A minibinder against a Haliscomenobacter DUF2846 protein

The starting design is an 88-residue minibinder with three helices, lying across loops and strands of a DUF2846 domain-containing protein from Haliscomenobacter sp. All the structures here are computed models, and the binding outcomes are predictions drawn from them, not measurements.

Target sequence: MGRLVCIVGVLLTLASSENLEKATLILYREREFLGNAHEIRVNDKLVASLPANAYLEIQVTPGKTNVESYIYRGSKRVFSLQTEAGKVYYIKAYEEVDFWDRYLVMQSVGSETATKEMKKCRKVQKVKQPD

Starting binder: DYYYYYYYSYKYKQYLKYFYYYLKKNGVKIEIDIDDDDDDDDLEYQYYLLAKYIKRNFNKLKKKFLKIIKKNPSPKLYKIYYFIFLNQ

A model of the two together, with the target as the first chain:
Amino acid sequence: MGRLVCIVGVLLTLASSENLEKATLILYREREFLGNAHEIRVNDKLVASLPANAYLEIQVTPGKTNVESYIYRGSKRVFSLQTEAGKVYYIKAYEEVDFWDRYLVMQSVGSETATKEMKKCRKVQKVKQPD
Amino acid sequence: DYYYYYYYSYKYKQYLKYFYYYLKKNGVKIEIDIDDDDDDDDLEYQYYLLAKYIKRNFNKLKKKFLKIIKKNPSPKLYKIYYFIFLNQ
């Protein structure tokens, strides 16, 4: 009799598995001397500002995913990838300064490399999830 | 005071960043002592450290930057040179 109630409770816990239907982006930057924060958009939605020595955790709908970075009077950069439900994607970003321009260079990295490099990165707290 | 000048010159700080980047891109080793335990998110302090480093290494950096200019002269590089070494 009480075990049927426990089964219902377990099913409610399993029903909250919507995060397993999302893909996770981890966008991070290592410590960079004089590194400026850049505005991050995912699928045209503002997510956060990403400073140096920090990371963003972003939940996205699976499919074509566009990560855009911008800083005032800098070049806009777009990084695109195909995301699958339940998978975690690590994107490394670093600031490049070339003459009067500045922008983020973004690249996919493996989870082992990202985890090692992120050890001292602070998590950005106020992230607007795009979906 | 000398610190007051550096903290308030926004244009000079832009040229400090360009100067640092061009030195680094051209293989010039720039050793700025930042404590590993220092949670240094303060950009003003980082600009202060860079300005202090340039002052301490003035003639060495001037010579290295002139070699960069000679290799690939441009109005942008001359402008950086002016703001770093002549606009004192």
């Amino acid at each position: 009799m009480g075990r049927l109630v426990c089964i219902v409770g377990v099913l409610l816990t399993l029903a909250s598995s919507e995060n397993l239907e999302k893909a996770t982006l981890i966008l991070y930057r290592e410590r960079e001397f004089l590194g400026n924060a850049h505005e991050i958009r995912v699928n045209d939605k503002l997510v956060a500002s990403l400073p140096a020595n920090a990371y963003l955790e972003i939940q996205v709908t699976p499919g074509k995913t566009n990560v855009e970075s911008y800083i005032y009077r800098g070049s806009k950069r777009v990084f695109s990838l195909q995301t699958e439900a339940g998978k975690v994607y690590y994107i490394k970003a670093y600031e490049e300064v070339d003459f009067w321009d500045r922008y983020l260079v973004m690249q996919s990295v493996g989870s082992e490399t990202a985890t090692k490099e992120m050890k001292k990165c602070r998590k950005v707290q106020k992230v607007k999830q795009p979906d | 005071d000398y610190y007051y000048y550096y903290y308030y010159s926004y244009k000079y700080k832009q040229y400090l960043k360009y100067f640092y980047y061009y030195l680094k891109k051209n293989g010039v080793k720039i050793e700025i002592d930042i404590d590993d335990d220092d949670d240094d998110d303060d950009l003003e302090y980082q600009y202060y450290l860079l300005a202090k480093y340039i002052k301490r290494n003035f003639n060495k950096l001037k010579k290295k930057f002139l070699k960069i200019i000679k290799k690939n002269p441009s109005p942008k590089l001359y402008k950086i040179y002016y703001f770093i070494f002549l606009n004192q």

The binder covers two greasy patches. Its Tyr20, Ile32, Ile34, Leu43, Gln46, Tyr47 and Leu50 gather around the target loop bearing Phe33 and Leu34. Its Tyr15, Tyr18, Tyr21, Tyr22 and Lys76 meet the target's Val97, Phe99 and Trp100. Between the patches, binder Lys17 hydrogen-bonds to target Asn36 and the Leu34 backbone and forms a salt bridge with Glu95, while binder Lys25 pairs with target Asp98. Each variant edits the binder and is compared with the parent, the best design up to that point.

Variant 1. Changing tyrosine 22 to lysine, isoleucine 32 to valine and lysine 76 to histidine makes for a much worse predicted binder. In the parent, Tyr22 in helix 1 rests on target Phe99, Ile32 in a loop on Phe33, and Lys76 in helix 3 on Phe99 and Trp100. The variant cannot be placed reliably on the target, so its contacts cannot tell us which edit is responsible.

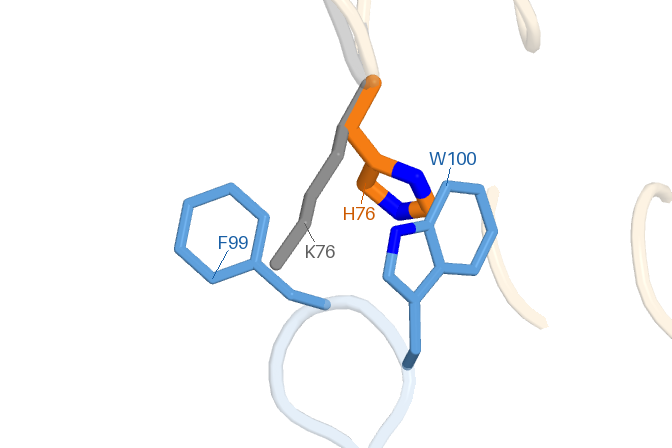
Lysine 76 to histidine by target Phe99 and Trp100, with the variant laid onto the parent's pose; the old side chain is gray, the new one orange and the target's residues blue. Dashes in these pictures mark polar contacts in a single prediction; the text goes by what most predictions agree on, which may be fewer bonds.

Variant 2. It would seem that tyrosine 22 to serine leaves predicted affinity higher. Serine gives up the contact with target Phe99, but binder Ile80 now lies against that ring, Tyr10 hydrogen-bonds to target Arg102, and Asp40 pairs with target Arg31. Removing the bulky ring may let the binder settle differently. This becomes the parent.

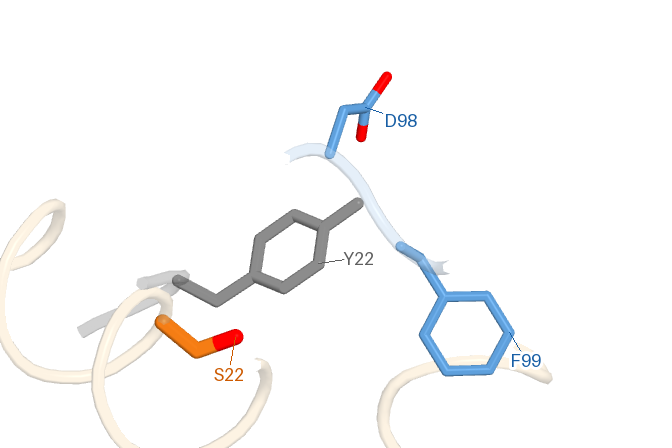
Tyrosine 22 to serine, with target Asp98 and Phe99.

Variant 3. With tyrosine 18 to phenylalanine, leucine 50 to phenylalanine and lysine 76 to histidine, the modelled interaction gains strength over the parent. Phe18 in helix 1 keeps target Val97 and Phe99 and adds Trp100, His76 extends from Phe99 to Trp100, and Phe50 in helix 2 stays on Phe33. Binder Lys17 and Gln46 stop packing against Leu34, and Lys17 now leans on Arg102. Rings meeting rings plausibly help, though the credit cannot be divided. All three edits carry forward.

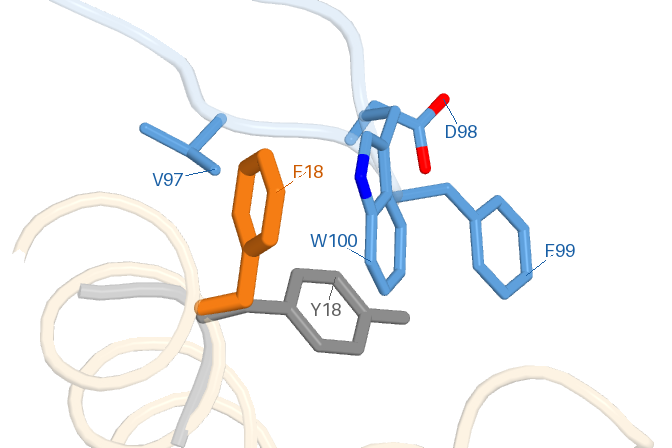
Tyrosine 18 to phenylalanine, with target Val97, Asp98, Phe99 and Trp100.

Variant 4. The variant with tyrosine 21 to histidine and glutamine 46 to valine shows sharply reduced binding in the prediction. His21 still meets target Val97. Val46, in helix 2, touches Phe33 and Leu34 but cannot make glutamine's hydrogen bond to the Leu34 backbone, and binder Lys25 loses its salt bridge, which in this parent is to Glu96. The lost polar bonds may matter, as may the smaller, more polar ring at 21.

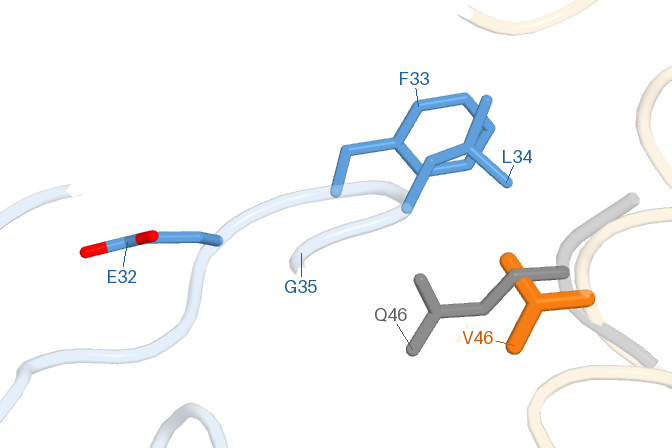
Glutamine 46 to valine, with target Glu32, Phe33, Leu34 and Gly35.

Variant 5. Leucine 43 to aspartate with histidine 76 to glutamate is predicted to be strongly affinity-reducing. Asp43 in helix 2 lets go of target Leu34, Glu76 keeps Trp100 but loses Phe99, and the bridge from binder Lys25 to Glu96 disappears. Both edits put a carboxylate by a hydrophobic patch, where shedding water is probably costly.

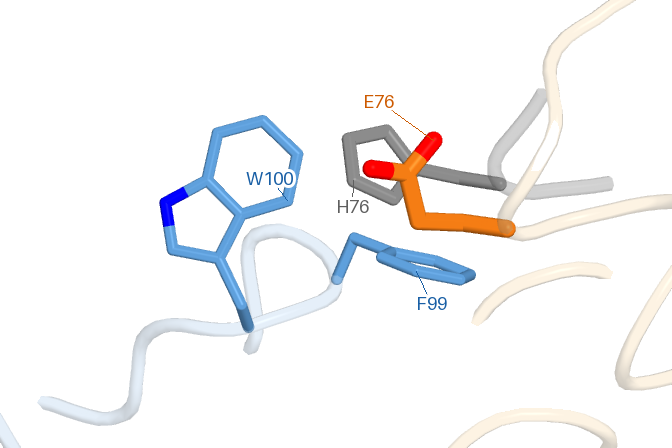
Histidine 76 to glutamate, with target Phe99 and Trp100.

Variant 6. Against the target, phenylalanine 18 to methionine, aspartate 37 to threonine and leucine 43 to serine make for a worse binder in the model. Met18 holds target Phe99 and Trp100 but not Val97, Ser43 falls short of Leu34, and loop position 37 has no steady contact either way. Binder Gln14 gains packing and a hydrogen bond at Trp100, while Asp41 loses a salt bridge to target Arg122. Thinner hydrophobic coverage is a likely cost.

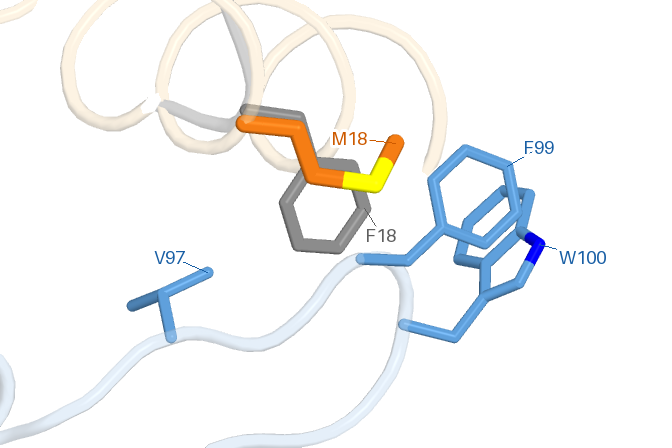
Phenylalanine 18 to methionine, with target Val97, Phe99 and Trp100.

Variant 7. Glutamine 14 to histidine seems to leave predicted affinity about where it was. In helix 1, histidine lies against target Trp100, which glutamine only grazes. Binder Gln46 regains packing on Leu34 as Lys17 comes off Arg102, so the changes may simply balance. The parent stays.

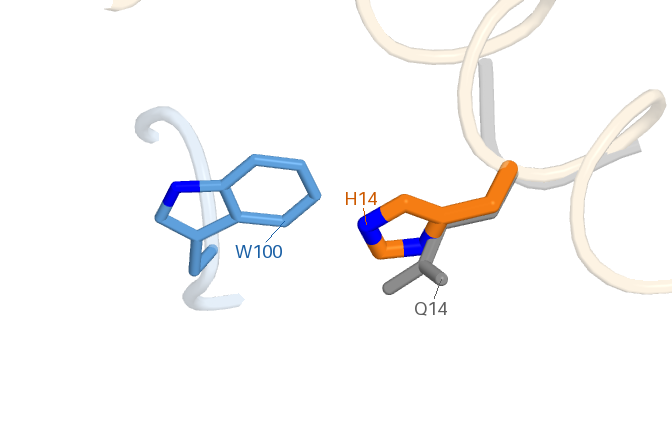
Glutamine 14 to histidine, with target Trp100.

Variant 8. With tyrosine 15 to tryptophan, the computed interaction keeps roughly the parent's strength. Either ring rests on target Trp100 from helix 1, and the larger finds no new partner. Tyrosine is retained.

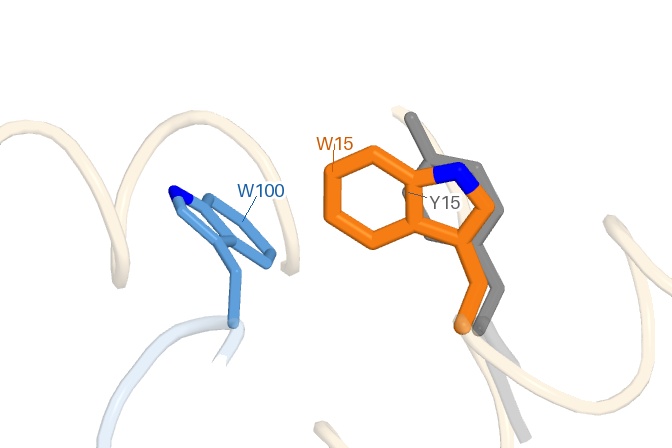
Tyrosine 15 to tryptophan, with target Trp100.

Variant 9. The variant with lysine 17 to arginine and histidine 76 to aspartate shows greatly reduced predicted binding. Arg17 loses lysine's bonds to target Asn36, Glu95 and the Leu34 backbone, yet remains against the like-charged Arg102. Its broad guanidinium may not fit where the compact amine does. Asp76 keeps Phe99 and Trp100 and hydrogen-bonds to the latter, but again brings an acid to this patch, so either edit could be at fault.

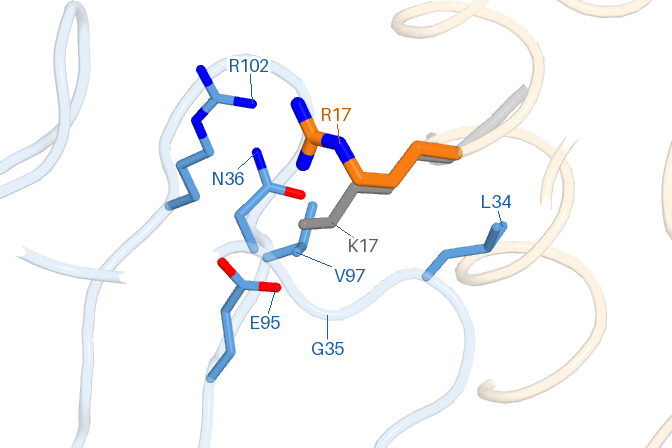
Lysine 17 to arginine, with target Leu34, Gly35, Asn36, Glu95, Val97 and Arg102.

Variant 10. Proline 73 to glycine is computed to be essentially affinity-neutral. Neither residue at this loop position engages the target, and the edit is not kept.

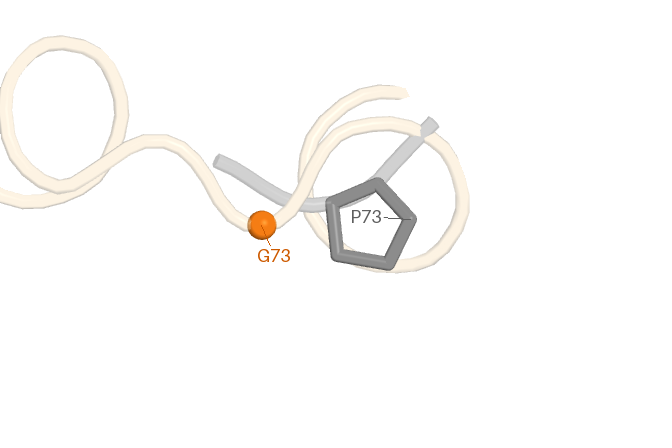
Proline 73 to glycine, with no target residue close enough to draw.

Variant 11. Tyrosine 47 to glutamate makes for a worse predicted binder. The helix 2 tyrosine covers target Leu34, whereas glutamate only brushes it. Binder Lys17 is no longer close to the like charge of Arg102, but that evidently does not compensate. This lone edit suggests that Leu34 needs a nonpolar surface here.

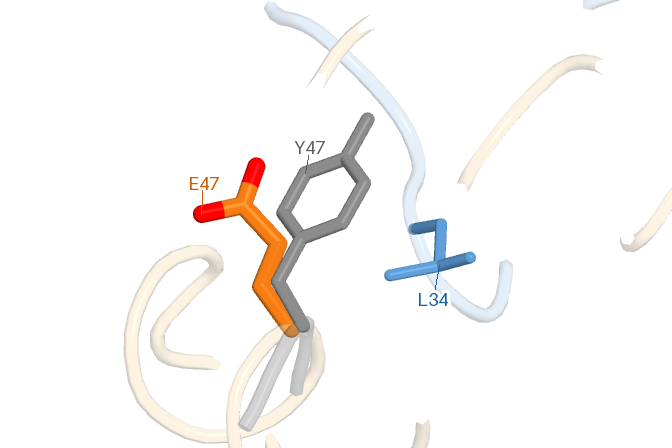
Tyrosine 47 to glutamate, with target Leu34.

Variant 12. It would seem that glutamine 14 to leucine and histidine 76 to tyrosine leave modelled affinity higher. Position 14 trades a glancing touch on target Trp100 for packing against Arg102, whose long side chain offers some nonpolar surface. Tyr76 keeps Phe99 and Trp100 and adds a hydrogen bond to the Phe99 backbone. Either could supply the gain, and both pass into the new parent.

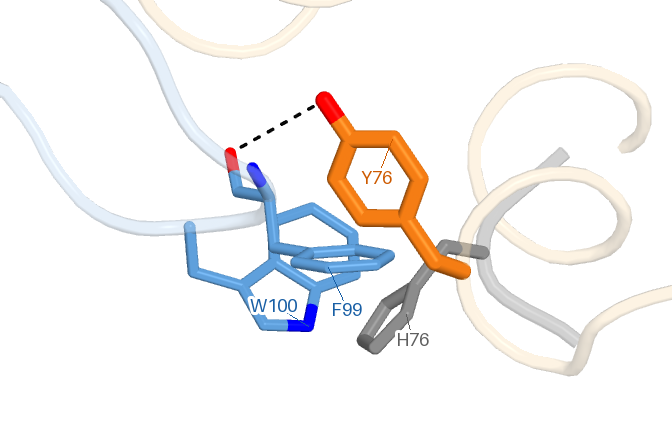
Histidine 76 to tyrosine, with target Phe99 and Trp100.

Variant 13. With aspartate 40 to glutamate, the predicted interaction holds about the parent's strength. The loop aspartate skims target Arg122, while glutamate lies against Arg31 and forms a salt bridge. Binder Asp41 already pairs with Arg31 in the parent, so another acid may add little. Aspartate stays.

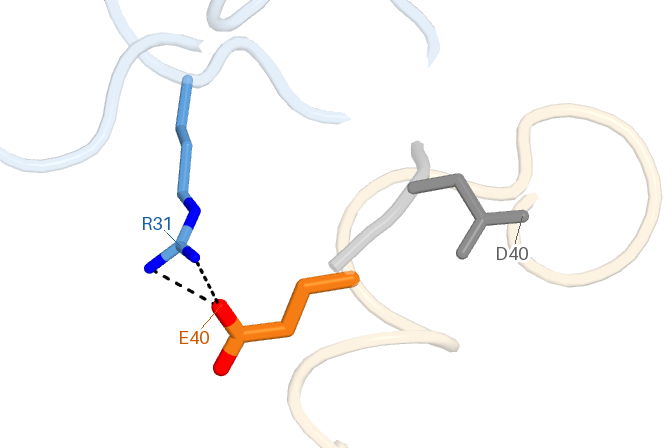
Aspartate 40 to glutamate by target Arg31, with the old binder laid onto the new pose.

Variant 14. The lysine 60 to arginine variant shows essentially unchanged binding in the model. This helix 2 position keeps its charge and has no lasting target contact either way. The parent stands.

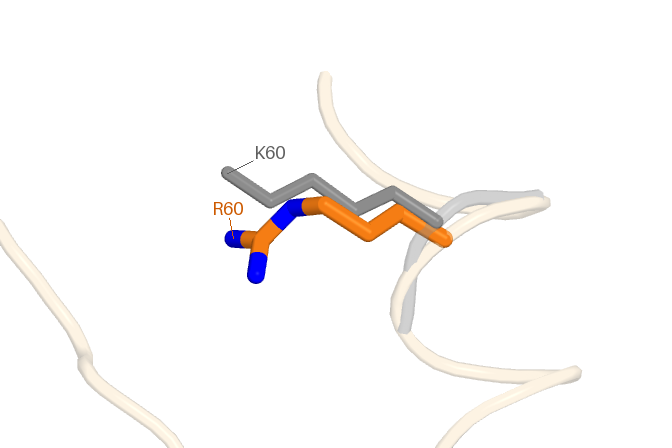
Lysine 60 to arginine, with no target residue close enough to draw.

Variant 15. Tyrosine 7 to lysine with leucine 86 to isoleucine is predicted to be about affinity-neutral. Position 7 in helix 1 loses only a faint touch on target Arg73, and position 86 in helix 3 makes no steady contact before or after. Neither edit is kept.

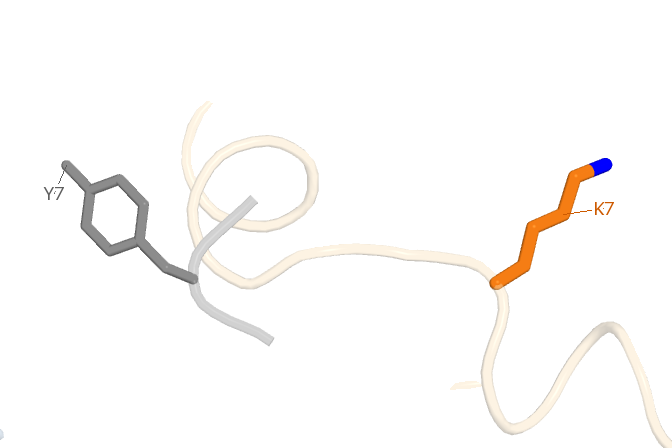
Tyrosine 7 to lysine, with the old binder laid onto the new pose and no target residue near enough to draw.

Variant 16. Tyrosine 7 to glutamate and aspartate 38 to glutamate make for a binder predicted to be much the same. Marginal contacts go, from position 7 to target Arg73 and from loop position 38 to Arg31. Binder Asp40 picks up packing and a salt bridge at Arg31, again without evident benefit, and the parent remains.

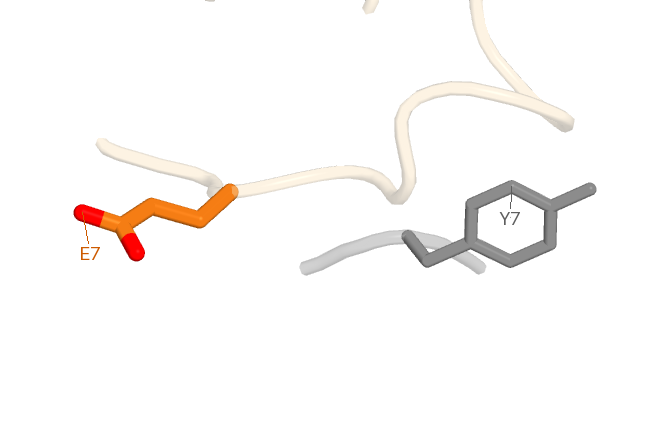
Tyrosine 7 to glutamate, with the old binder laid onto the new pose and no target residue near enough to draw.

Variant 17. Aspartate 41 to asparagine and phenylalanine 50 to tyrosine appear to leave computed affinity far lower. In the loop, neutral Asn41 gives up the salt bridge to target Arg31 and the packing on Ala52. Tyr50 touches Phe33 and Leu34, and binder Lys17 and Tyr21 gain contacts with Leu34 and Phe33 respectively, but Ile32 and Ile34 leave Phe33 and Lys25 loses Glu96. The missing charge, a hydroxyl disturbing the cluster around Phe33, or both could explain it.

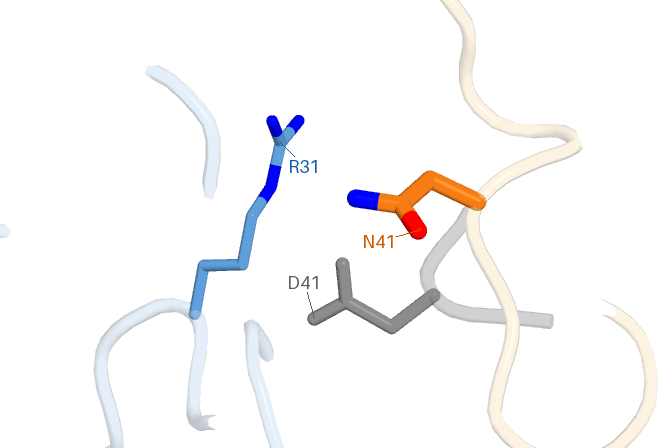
Aspartate 41 to asparagine by target Arg31, with the old binder laid onto the new pose.

Variant 18. With lysine 17 to leucine, aspartate 35 to glycine and phenylalanine 50 to threonine, the modelled interaction loses strength against the parent. Leu17 exchanges lysine's polar network for packing on target Leu34 and Val97, Thr50 only grazes Phe33 and Leu34, and binder Leu14 comes off Arg102. The backbone of loop residue Gly35 hydrogen-bonds to target Arg31, which aspartate hardly reaches, and binder Lys25 gains a bridge to Asp98. The losses at 17 and 50 presumably outweigh these gains.

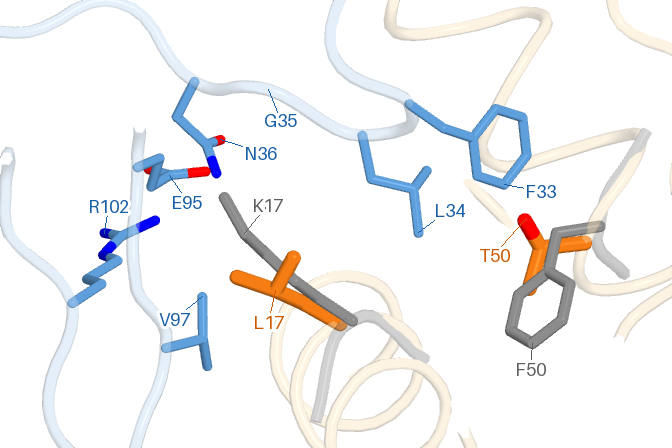
Lysine 17 to leucine and phenylalanine 50 to threonine, with target Phe33, Leu34, Gly35, Asn36, Glu95, Val97 and Arg102.

The best design is variant 12, which differs from the start by Leu14, Phe18, Ser22, Phe50 and Tyr76. It is predicted to bind far better than the starting design, and its interface is modelled with confidence.

Final binder: DYYYYYYYSYKYKLYLKFFYYSLKKNGVKIEIDIDDDDDDDDLEYQYYLFAKYIKRNFNKLKKKFLKIIKKNPSPYLYKIYYFIFLNQ

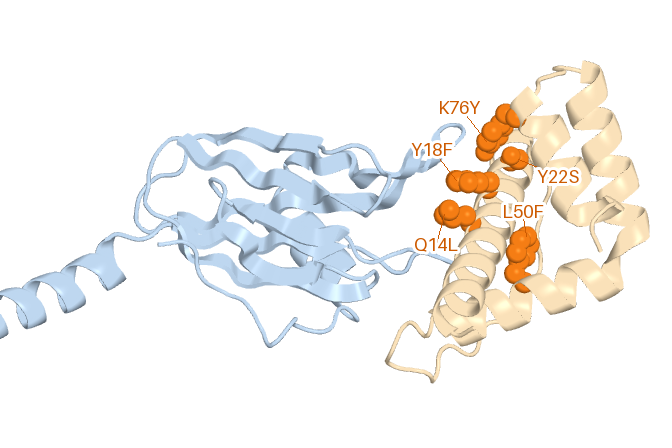
The whole final complex, with the target pale blue, the binder pale orange and the side chains that differ from the start as orange spheres.

The predictions favor a binder that covers both hydrophobic patches. Around target Phe33 and Leu34, that means Tyr20, Ile32, Ile34, Leu43, Tyr47 and Phe50. Across target Val97, Phe99 and Trp100, it means rings at binder positions 15, 18, 21 and 76, with a small serine preferred to tyrosine at 22. The favored design also sets Leu14 against target Arg102 and keeps well-placed polar groups: Lys17 for Asn36, Glu95 and the Leu34 backbone, Gln46 for that same backbone, Lys25 for Glu96, and Asp41 for Arg31.

The predictions disfavor glutamate at 47. They also argue against acids at 43 and 76, serine at 43, tyrosine or threonine at 50, and replacing Lys17, Gln46 or Asp41, though those edits appear only in combinations. Larger rings and extra salt bridges bring no automatic gain, and the edits tried at peripheral positions 7, 38, 40, 60, 73 and 86 make little predicted difference.